Engineer: The target is an anti-sigma factor antagonist from Cytophagales, possibly a single domain of it: MVEISTKEEADYCLIEVNGEVDASSSIELDDAIKAALEKKLNLLIDLQKLDYISSAGLGVFISYLEEFKENERKMILFGLQPKVREVFEILGLQHIIKMVDTKSEGIDAV

The starting antibody Fv, numbered sequentially along each chain, is: VH: EVQLVESGGGLVQPGGSLRLSCAASGFTSRDATFHWVRQSPGKGLEWVARIILHNGITRYADSVKGRFTISADTSKNTAYLQMNSLRAEDTAIYYCSRSEYGGFDILDYWGQGTLVTVSS VL: DIQMTQSPILLSASVGDRVTITCRASQDISIFLAWYQQRTNGSPRLLIYSASNLQSGVPSRFSGSRSGTDFTLTISSLQPEDEADYYCQQGLVGPYTFGAGTKVEIK

Predicted structure:
């Protein structure tokens, strides 16, 4: 079960993810990121309440890397809990996805 | 059982056009990314294009950008490759393949291939 | 584009031999590398995904490993049916490039 909320700010879109992103709920994440990209805003994704992510959820982030780059917009993740961060790091995703610790750091990187 | 069947290959003149089809069964369209991969003796396997069915995002090899268009009809569980401005170097066996939704782009099922020959 | 440098181009070995094929990525691709087998007149077949995971239905004599950007496919005891071309492919960022291939022959 996942709750995804989106807030549009002046210079960026904020997506908050609460719960678990699995094969079925990754569709909701995909739809939220697509909507942000269509608005041509930089994107911050708040993962402080993300408890679990499947390979399908990770693949959603990966599929948008080139799309944001081509639109000259940034997609920045922040607030990964240690257990979920370990999943990203085992797969080496910290080298291809921009990840920071705090929202403040994410806003500065926009 | 996942099955992929390509069709539409044939002989075409340089500058001509051809449309390939890949009919799929054994999975739903929202579960897949379709790929085209081609193989010629001079180049081995060459990835050509893919489309993620859920979000419609496409990618192309540089060698075919602007000339080839990948698309899908989810109601028919079929992907297509529209090939325009064909050149001799496009001569190859074209395979359809798929990967699971979720972005790892691992080609777990492959069709039998369809031959495209570009020659005067 | 990420280039995949595959070696050797041609490998001749006897039944029962340990066979090793290597693939090097021109930049970091994490674990997103797959190995494919293609027998004469056949379509490619997935052997290994995510660098080291054996695809269902593939014999356990096949294995894959990763060290940084260097990837290895190993056949622990070569069988006659393993005579084929082998390709690596990176699956991280398009274009999803293949190595040039390795032909494995039984001598």
């Amino acid at each position: 079960m996942v709750e995804i909320s989106t807030k549009e700010e002046a210079d960026y879109c904020l997506i908050e993810v609460n719960g678990e992103v699995d094969a079925s709920s990754s569709i909701e994440l995909d739809d939220a990121i697509k909507a942000a990209l269509e608005k041509k805003l930089n994107l911050l994704i708040d993962l402080q309440k993300l408890d679990y992510i499947s390979s399908a959820g990770l693949g959603v982030f990966i599929s948008y890397l080139e799309e944001f780059k081509e639109n000259e917009r940034k997609m920045i993740l922040f607030g990964l809990q240690p257990k979920v961060r370990e999943v990203f790091e085992i797969l080496g995703l910290q080298h291809i996805i921009k990840m920071v610790d705090t929202k403040s750091e994410g806003i500065d990187a926009v | 059982e996942v099955q992929l069947v390509e069709s539409g290959g044939g002989l075409v003149q340089p500058g001509g056009s051809l449309r390939l089809s890949c009919a799929a069964s054994g999975f739903t369209s929202r579960d897949a990314t379709f790929h085209w991969v081609r193989q010629s003796p001079g180049k081995g396997l060459e990835w050509v294009a893919r489309i993620i069915l859920h979000n419609g995002i496409t990618r192309y090899a540089d060698s075919v950008k602007g000339r080839f268009t990948i698309s899908a009809d989810t109601s028919k569980n079929t992907a297509y490759l529209q090939m325009n401005s064909l050149r001799a170097e496009d001569t190859a066996i074209y395979y359809c393949s798929r990967s699971e939704y979720g972005g790892f782009d691992i080609l777990d099922y492959w069709g039998q291939g369809t031959l495209v020959t570009v020659s005067s | 584009d990420i280039q995949m440098t595959q070696s050797p181009i041609l490998l001749s070995a006897s039944v029962g031999d340990r066979v090793t094929i290597t693939c090097r990525a021109s930049q970091d691709i994490s674990i997103f590398l797959a190995w494919y087998q293609q027998r004469t007149n056949g379509s490619p077949r997935l052997l290994i995904y995510s660098a080291s995971n054996l695809q269902s239905g593939v014999p356990s004599r096949f294995s894959g490993s990763r060290s940084g950007t260097d990837f290895t496919l190993t056949i622990s005891s070569l069988q006659p049916e393993d005579e084929a071309d082998y390709y690596c492919q990176q699956g991280l960022v398009g274009p999803y490039t293949f190595g040039a291939g390795t032909k494995v022959e039984i001598k």

Analyst: All structures here are computed rather than measured, as is every judgment that a substitution strengthens, weakens or preserves binding.

Engineer: What happens in the first trial, heavy I57->K + heavy G103->R?

Analyst: The pair is predicted to impair binding severely. I57, in CDR-H2, lies against target Y64 and E67, while G103 has no stable partner. The variant cannot be placed reliably on the target. Lysine may be a poor substitute for hydrophobic packing, or arginine may crowd CDR-H3. The starting design remains the incumbent.

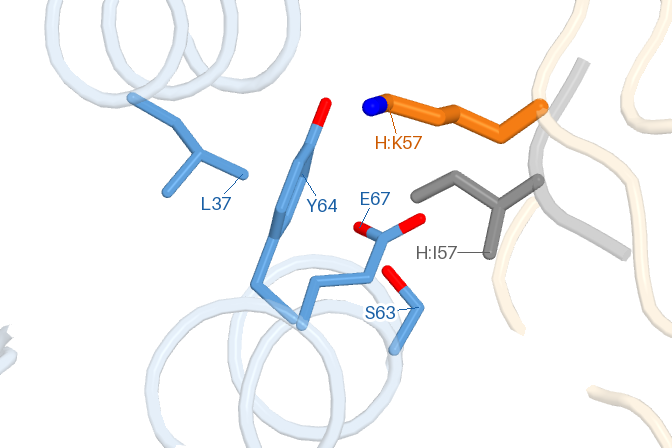
Heavy I57->K beside target L37, S63, Y64 and E67, with the old side chain gray, the new one orange and target residues blue. Throughout, dashed lines are the polar contacts of just the one model drawn; some don't hold up in repeat predictions, and the text doesn't count them.

Engineer: What about light S30->N, in CDR-L1?

Analyst: It is expected to reduce affinity and is dropped. The serine hydrogen-bonds to the backbone of target L91. Asparagine can also form hydrogen bonds, but its longer side chain may fit poorly so near the backbone. Its own contacts are uncertain.

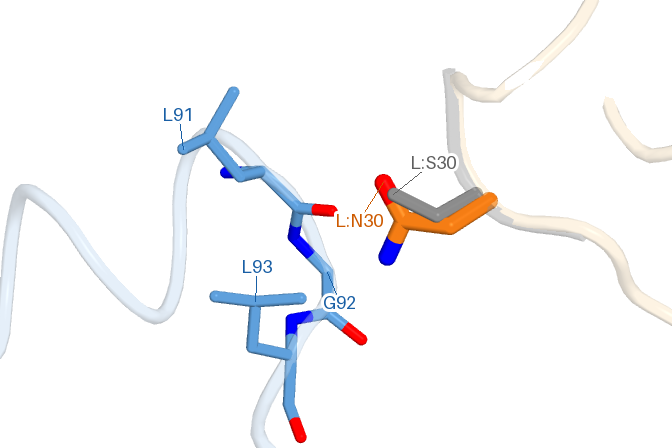
Light S30->N, overlaid on the earlier design's pose, near target L91, G92 and L93.

Engineer: And light G94->T, in CDR-L3?

Analyst: This is predicted to be tolerated, with no clear gain. Glycine only grazes target E66, whereas threonine packs against it and hydrogen-bonds through both backbone and side chain. Heavy N55 also gains packing on target K34, and light F32 on target I62. The extra contacts do not explain the flat result, and the incumbent stays.

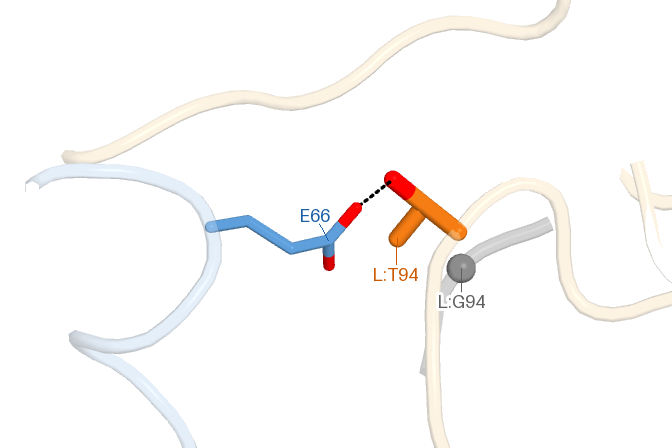
Light G94->T next to target E66.

Engineer: How does heavy G102->A + light G94->R fare?

Analyst: Together they are predicted to be damaging. G102, in CDR-H3, makes a backbone-to-backbone hydrogen bond with target G59, a close approach that a methyl group could disturb. Arginine might seem a natural partner for target E66, but no dependable pose emerges to support that. Either could be responsible, and neither is kept.

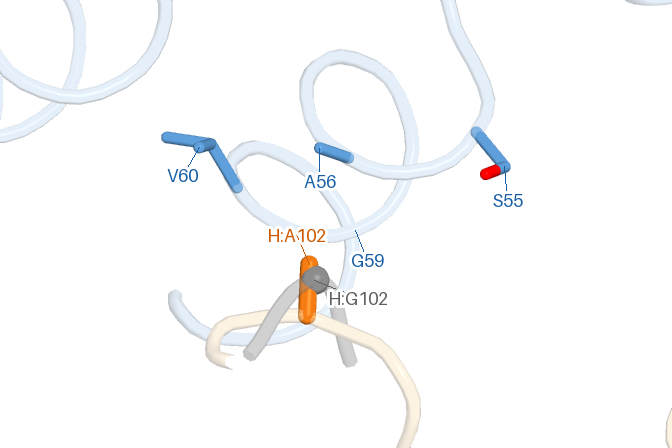
Heavy G102->A with target S55, A56, G59 and V60.

Engineer: Next is heavy I52->D, in CDR-H2.

Analyst: A large loss of affinity is expected, so the incumbent stands. Isoleucine makes only glancing contact with target S63, which hardly explains the drop, and the variant's pose is unresolved. Perhaps isoleucine supports the loop, or a carboxylate is unwelcome near target D30.

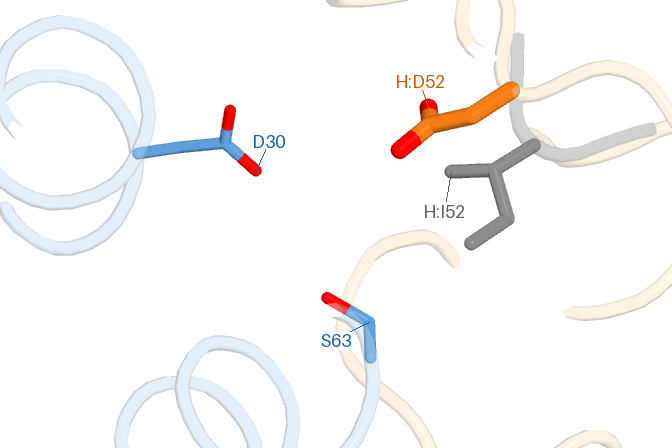
Heavy I52->D near target D30 and S63.

Engineer: What does heavy R30->G + heavy N55->T + heavy I57->V do?

Analyst: It is predicted to impair binding greatly and is discarded. R30, in CDR-H1, merely brushes target I27. N55 does more, packing and hydrogen-bonding with target D30 and making a backbone hydrogen bond to target K34. Threonine may not reproduce that geometry, and valine offers target Y64 less surface than isoleucine. With no reliable pose, the blame cannot be divided.

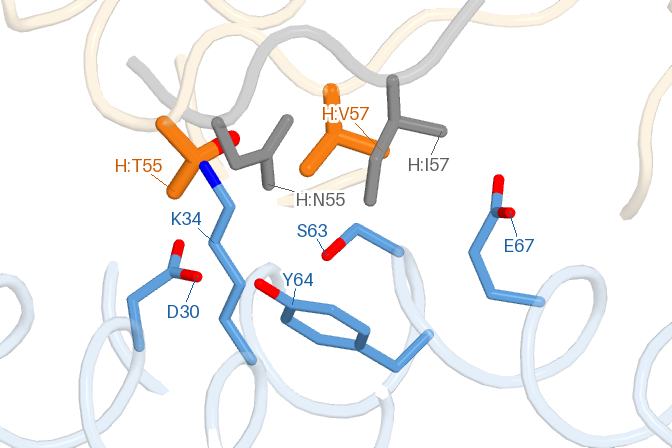
Heavy N55->T and heavy I57->V among target D30, K34, S63, Y64 and E67.

Engineer: And heavy Y101->N, in CDR-H3?

Analyst: Affinity is expected to fall, leaving the incumbent in place. Tyrosine rests on target I27 and D30 and hydrogen-bonds to D30. Asparagine's placement is uncertain, but it probably lacks the reach and broad surface to do both jobs.

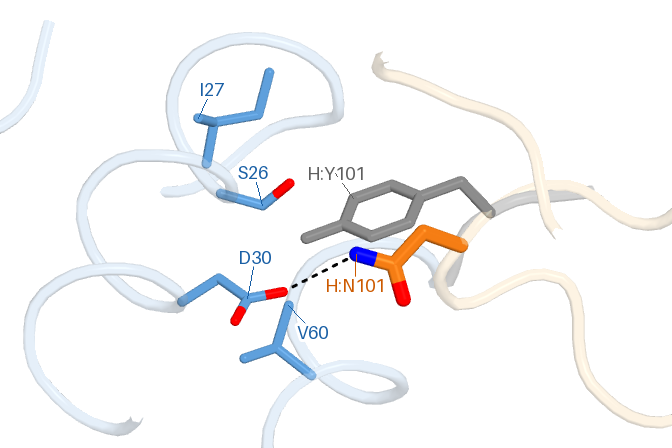
Heavy Y101->N facing target S26, I27, D30 and V60.

Engineer: What comes of heavy H54->Y + heavy I57->F + light D28->T?

Analyst: The combination is predicted to be damaging and is set aside. Y54 keeps histidine's packing on target I27 and D30 and its hydrogen bond to target D31, adding packing there. F57 reaches target L37 as well as Y64 and E67. Light T28, in CDR-L1, skims target I96, where aspartate had no steady partner, and light F32 gains target I62. However, heavy N55 loses its hydrogen bond to target D30, possibly displaced by the larger rings on either side.

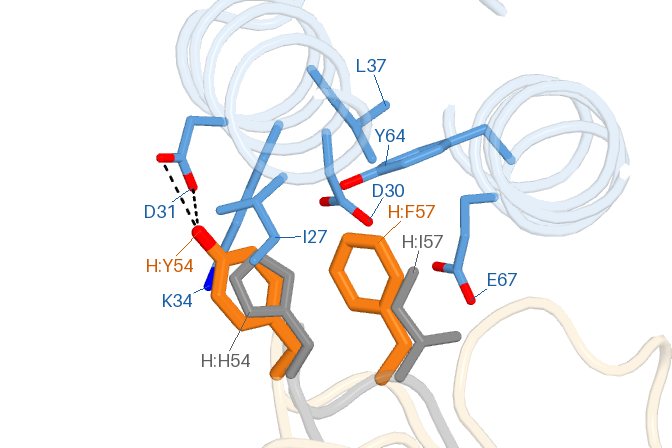
Heavy H54->Y and heavy I57->F with target I27, D30, D31, K34, L37, Y64 and E67.

Engineer: What about heavy N55->D alone?

Analyst: It is predicted to impair binding, so asparagine stays. No trustworthy pose results, but the chemistry suggests a reason. The amide can donate a hydrogen bond to target D30, while aspartate has nearly the same shape, lacks that donor and brings a repelling charge.

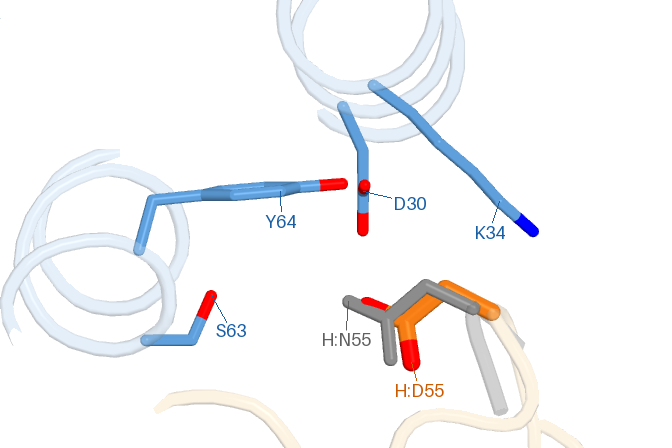
Heavy N55->D near target D30, K34, S63 and Y64.

Engineer: How about heavy I57->K + heavy R59->K + light S30->I?

Analyst: These are expected to reduce affinity sharply, and none is retained. R59, in CDR-H2, forms salt bridges with target E66, E67 and E70. Lysine keeps the charge but lacks the broad guanidinium group that can span several carboxylates. The variant also gives up the isoleucine at heavy 57 and the hydroxyl at light 30. Its pose is uncertain, and no single cause stands out.

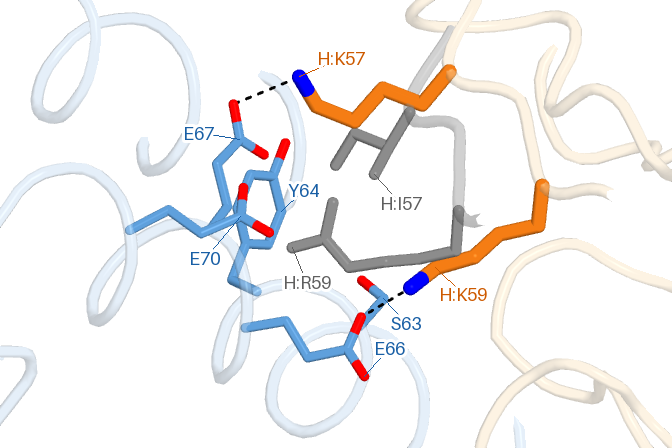
Heavy R59->K and heavy I57->K opposite target S63, Y64, E66, E67 and E70.

Engineer: And heavy Y101->H + light G94->Y?

Analyst: Binding is predicted to be impaired, and the incumbent holds. Histidine keeps a ring but may fall short of tyrosine's hydrogen bond to target D30, consistent with the asparagine result. Tyrosine at light 94 could also be too bulky beside target E66. Both are inferences, as the variant has no convincing pose.

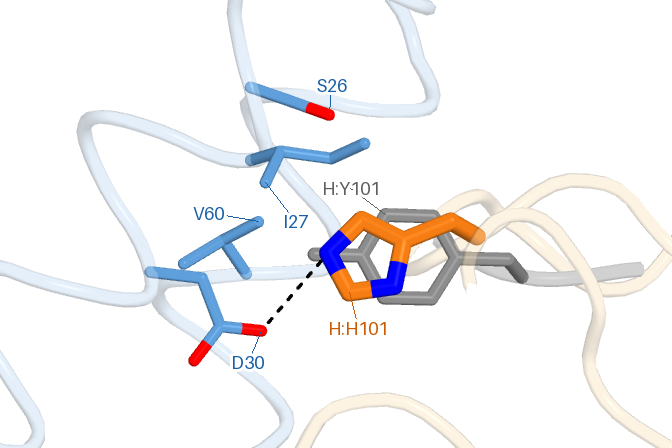
Heavy Y101->H with target S26, I27, D30 and V60.

Engineer: What is the outcome of heavy T58->I + light S30->A + light I31->V?

Analyst: This set is predicted to improve binding and becomes the incumbent. Alanine gives up serine's hydrogen bond to target L91 and nestles against G92 in a target loop. V31 keeps the packing on L91 and adds a backbone-to-backbone hydrogen bond with it, while light F32 gains target I62. Smaller side chains may let CDR-L1 sit closer. Heavy 58, in CDR-H2, loses a faint contact with target E67, though an indirect contribution remains possible.

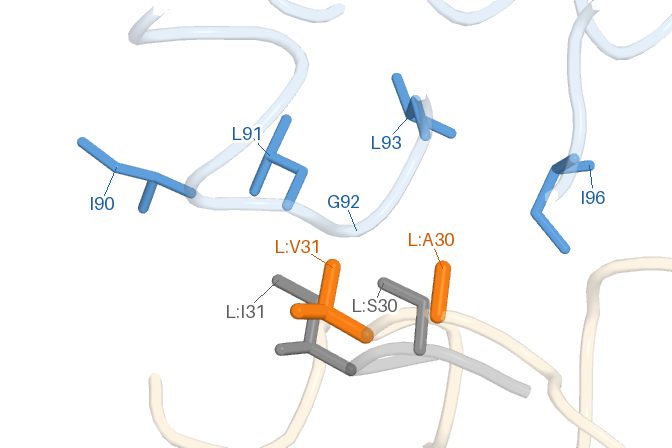
Light S30->A and light I31->V against target I90, L91, G92, L93 and I96.

Engineer: On that background, what does heavy F104->D + light Y96->M do?

Analyst: It is expected to reduce affinity and is not kept. F104, in CDR-H3, packs on target G59, and Y96, in CDR-L3, just reaches target E66. Neither replacement holds a stable contact. The pose shifts, and although light L92 gains target I62, heavy N55 loses its bond to target K34 and heavy R59 its salt bridges to target E66 and E70. The two rings may help seat the whole antibody.

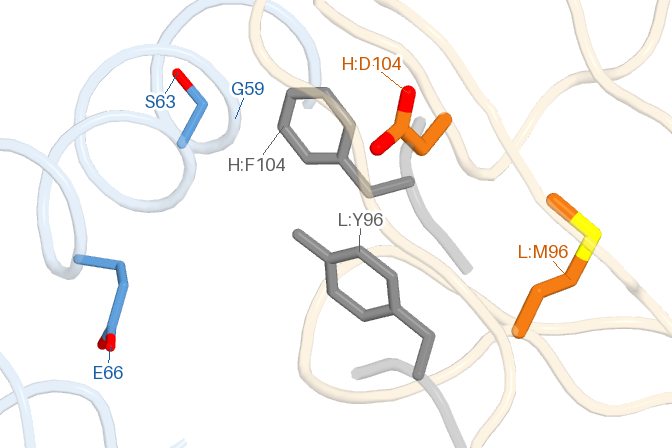
Heavy F104->D and light Y96->M near target G59, S63 and E66.

Engineer: What about heavy G102->A by itself?

Analyst: Predicted binding is essentially unchanged, as is the incumbent. Glycine now only grazes target S55, A56 and G59. Alanine packs on A56 and G59, but heavy F104 loses G59, so the effects may cancel. This casts suspicion on light R94 in the earlier pair, although the background differs.

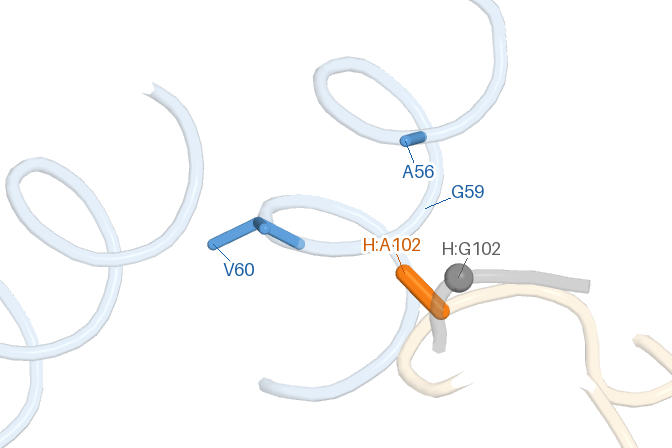
Heavy G102->A beside target A56, G59 and V60.

Engineer: And light V93->F, in CDR-L3?

Analyst: That is predicted to be advantageous, making it the new incumbent. Valine packs only on target E66, while phenylalanine keeps that contact and extends to L65 on the same helix. Covering this extra hydrophobic surface is the likely benefit.

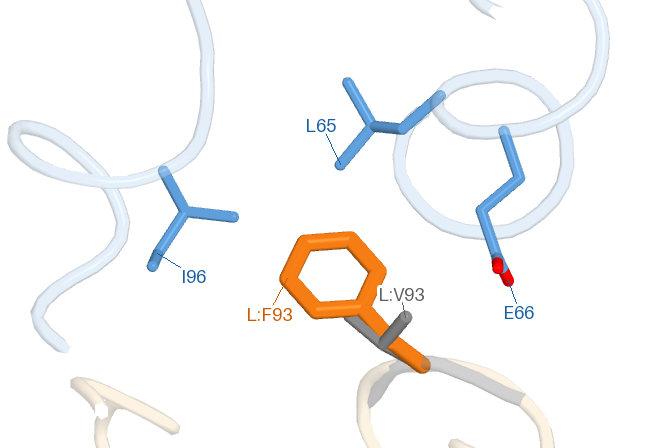
Light V93->F with target L65, E66 and I96.

Engineer: How does heavy L53->I + light G94->T turn out?

Analyst: The pair is expected to enhance affinity, and both are carried forward. Light G94 already makes a backbone hydrogen bond to target E66, and threonine adds one through its hydroxyl. Heavy 53, in CDR-H2, has no steady target contact before or after. Since threonine alone was neutral earlier, the gain may depend on I53 shaping its loop or on the intervening substitutions, such as neighboring light F93.

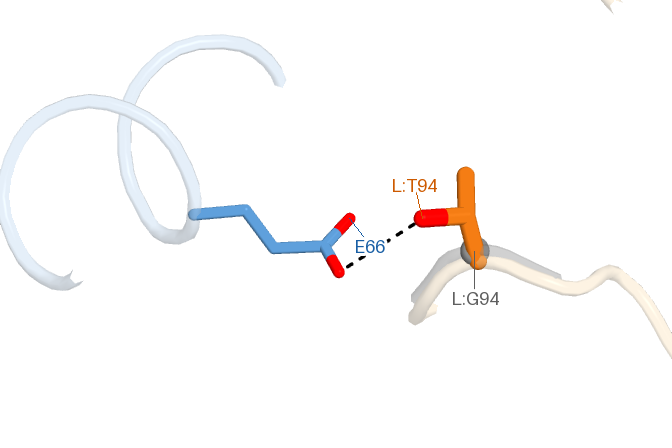
Light G94->T alongside target E66.

Engineer: What about heavy F104->I + light D28->P + light A30->K?

Analyst: They are predicted to be severely damaging. In the incumbent, F104 covers target S55, L58, G59 and I62, but isoleucine reaches only I62. Proline loses aspartate's slight contact with target H95 and I96, and lysine trades target G92 for H95. Light V31 also loses its backbone bond to target L91, light F93 its packing on target L65, and heavy R59 its packing on target E66. The harm may be shared, and the incumbent stays.

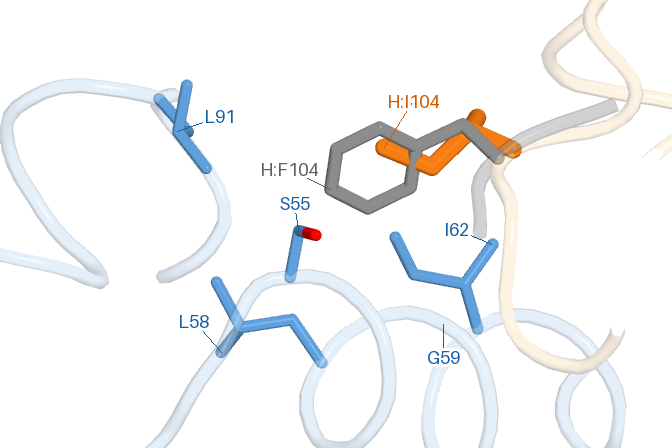
Heavy F104->I among target S55, L58, G59, I62 and L91.

Engineer: Which design is best overall?

Analyst: The one carrying heavy L53->I + heavy T58->I + light S30->A + light I31->V + light V93->F + light G94->T. It is predicted to bind far better than the start, with a confidently modelled interface: VH: EVQLVESGGGLVQPGGSLRLSCAASGFTSRDATFHWVRQSPGKGLEWVARIIIHNGIIRYADSVKGRFTISADTSKNTAYLQMNSLRAEDTAIYYCSRSEYGGFDILDYWGQGTLVTVSS VL: DIQMTQSPILLSASVGDRVTITCRASQDIAVFLAWYQQRTNGSPRLLIYSASNLQSGVPSRFSGSRSGTDFTLTISSLQPEDEADYYCQQGLFTPYTFGAGTKVEIK

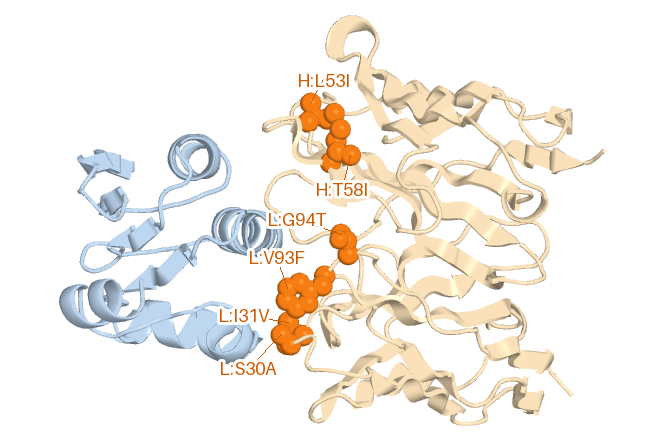
The final complex, with the target pale blue, the binder pale orange and side chains that differ from the start as orange spheres.

Engineer: So what does this target want from a binder?

Analyst: The predictions favor hydrogen-bond donors for target D30 and D31, supplied by heavy H54, N55 and Y101, with the two rings also covering target I27. Target E66, E67 and E70 suit arginine at heavy 59, with a small hydroxyl at light 94 for E66. Hydrophobic packing comes from heavy I57 on target Y64, heavy F104 across target S55 to I62, light F32 on target I62 and L93, light L92 on target I96, and light F93 on target L65. Near target L91 and G92, compact residues at light 30 and 31 appear to fit best.

The predictions disfavor aspartate at heavy 52 or 55, a shorter side chain at heavy 101 and asparagine at light 30. On evidence from combined substitutions only, they also discourage replacing heavy I57 or F104 and putting bulky residues at light 94.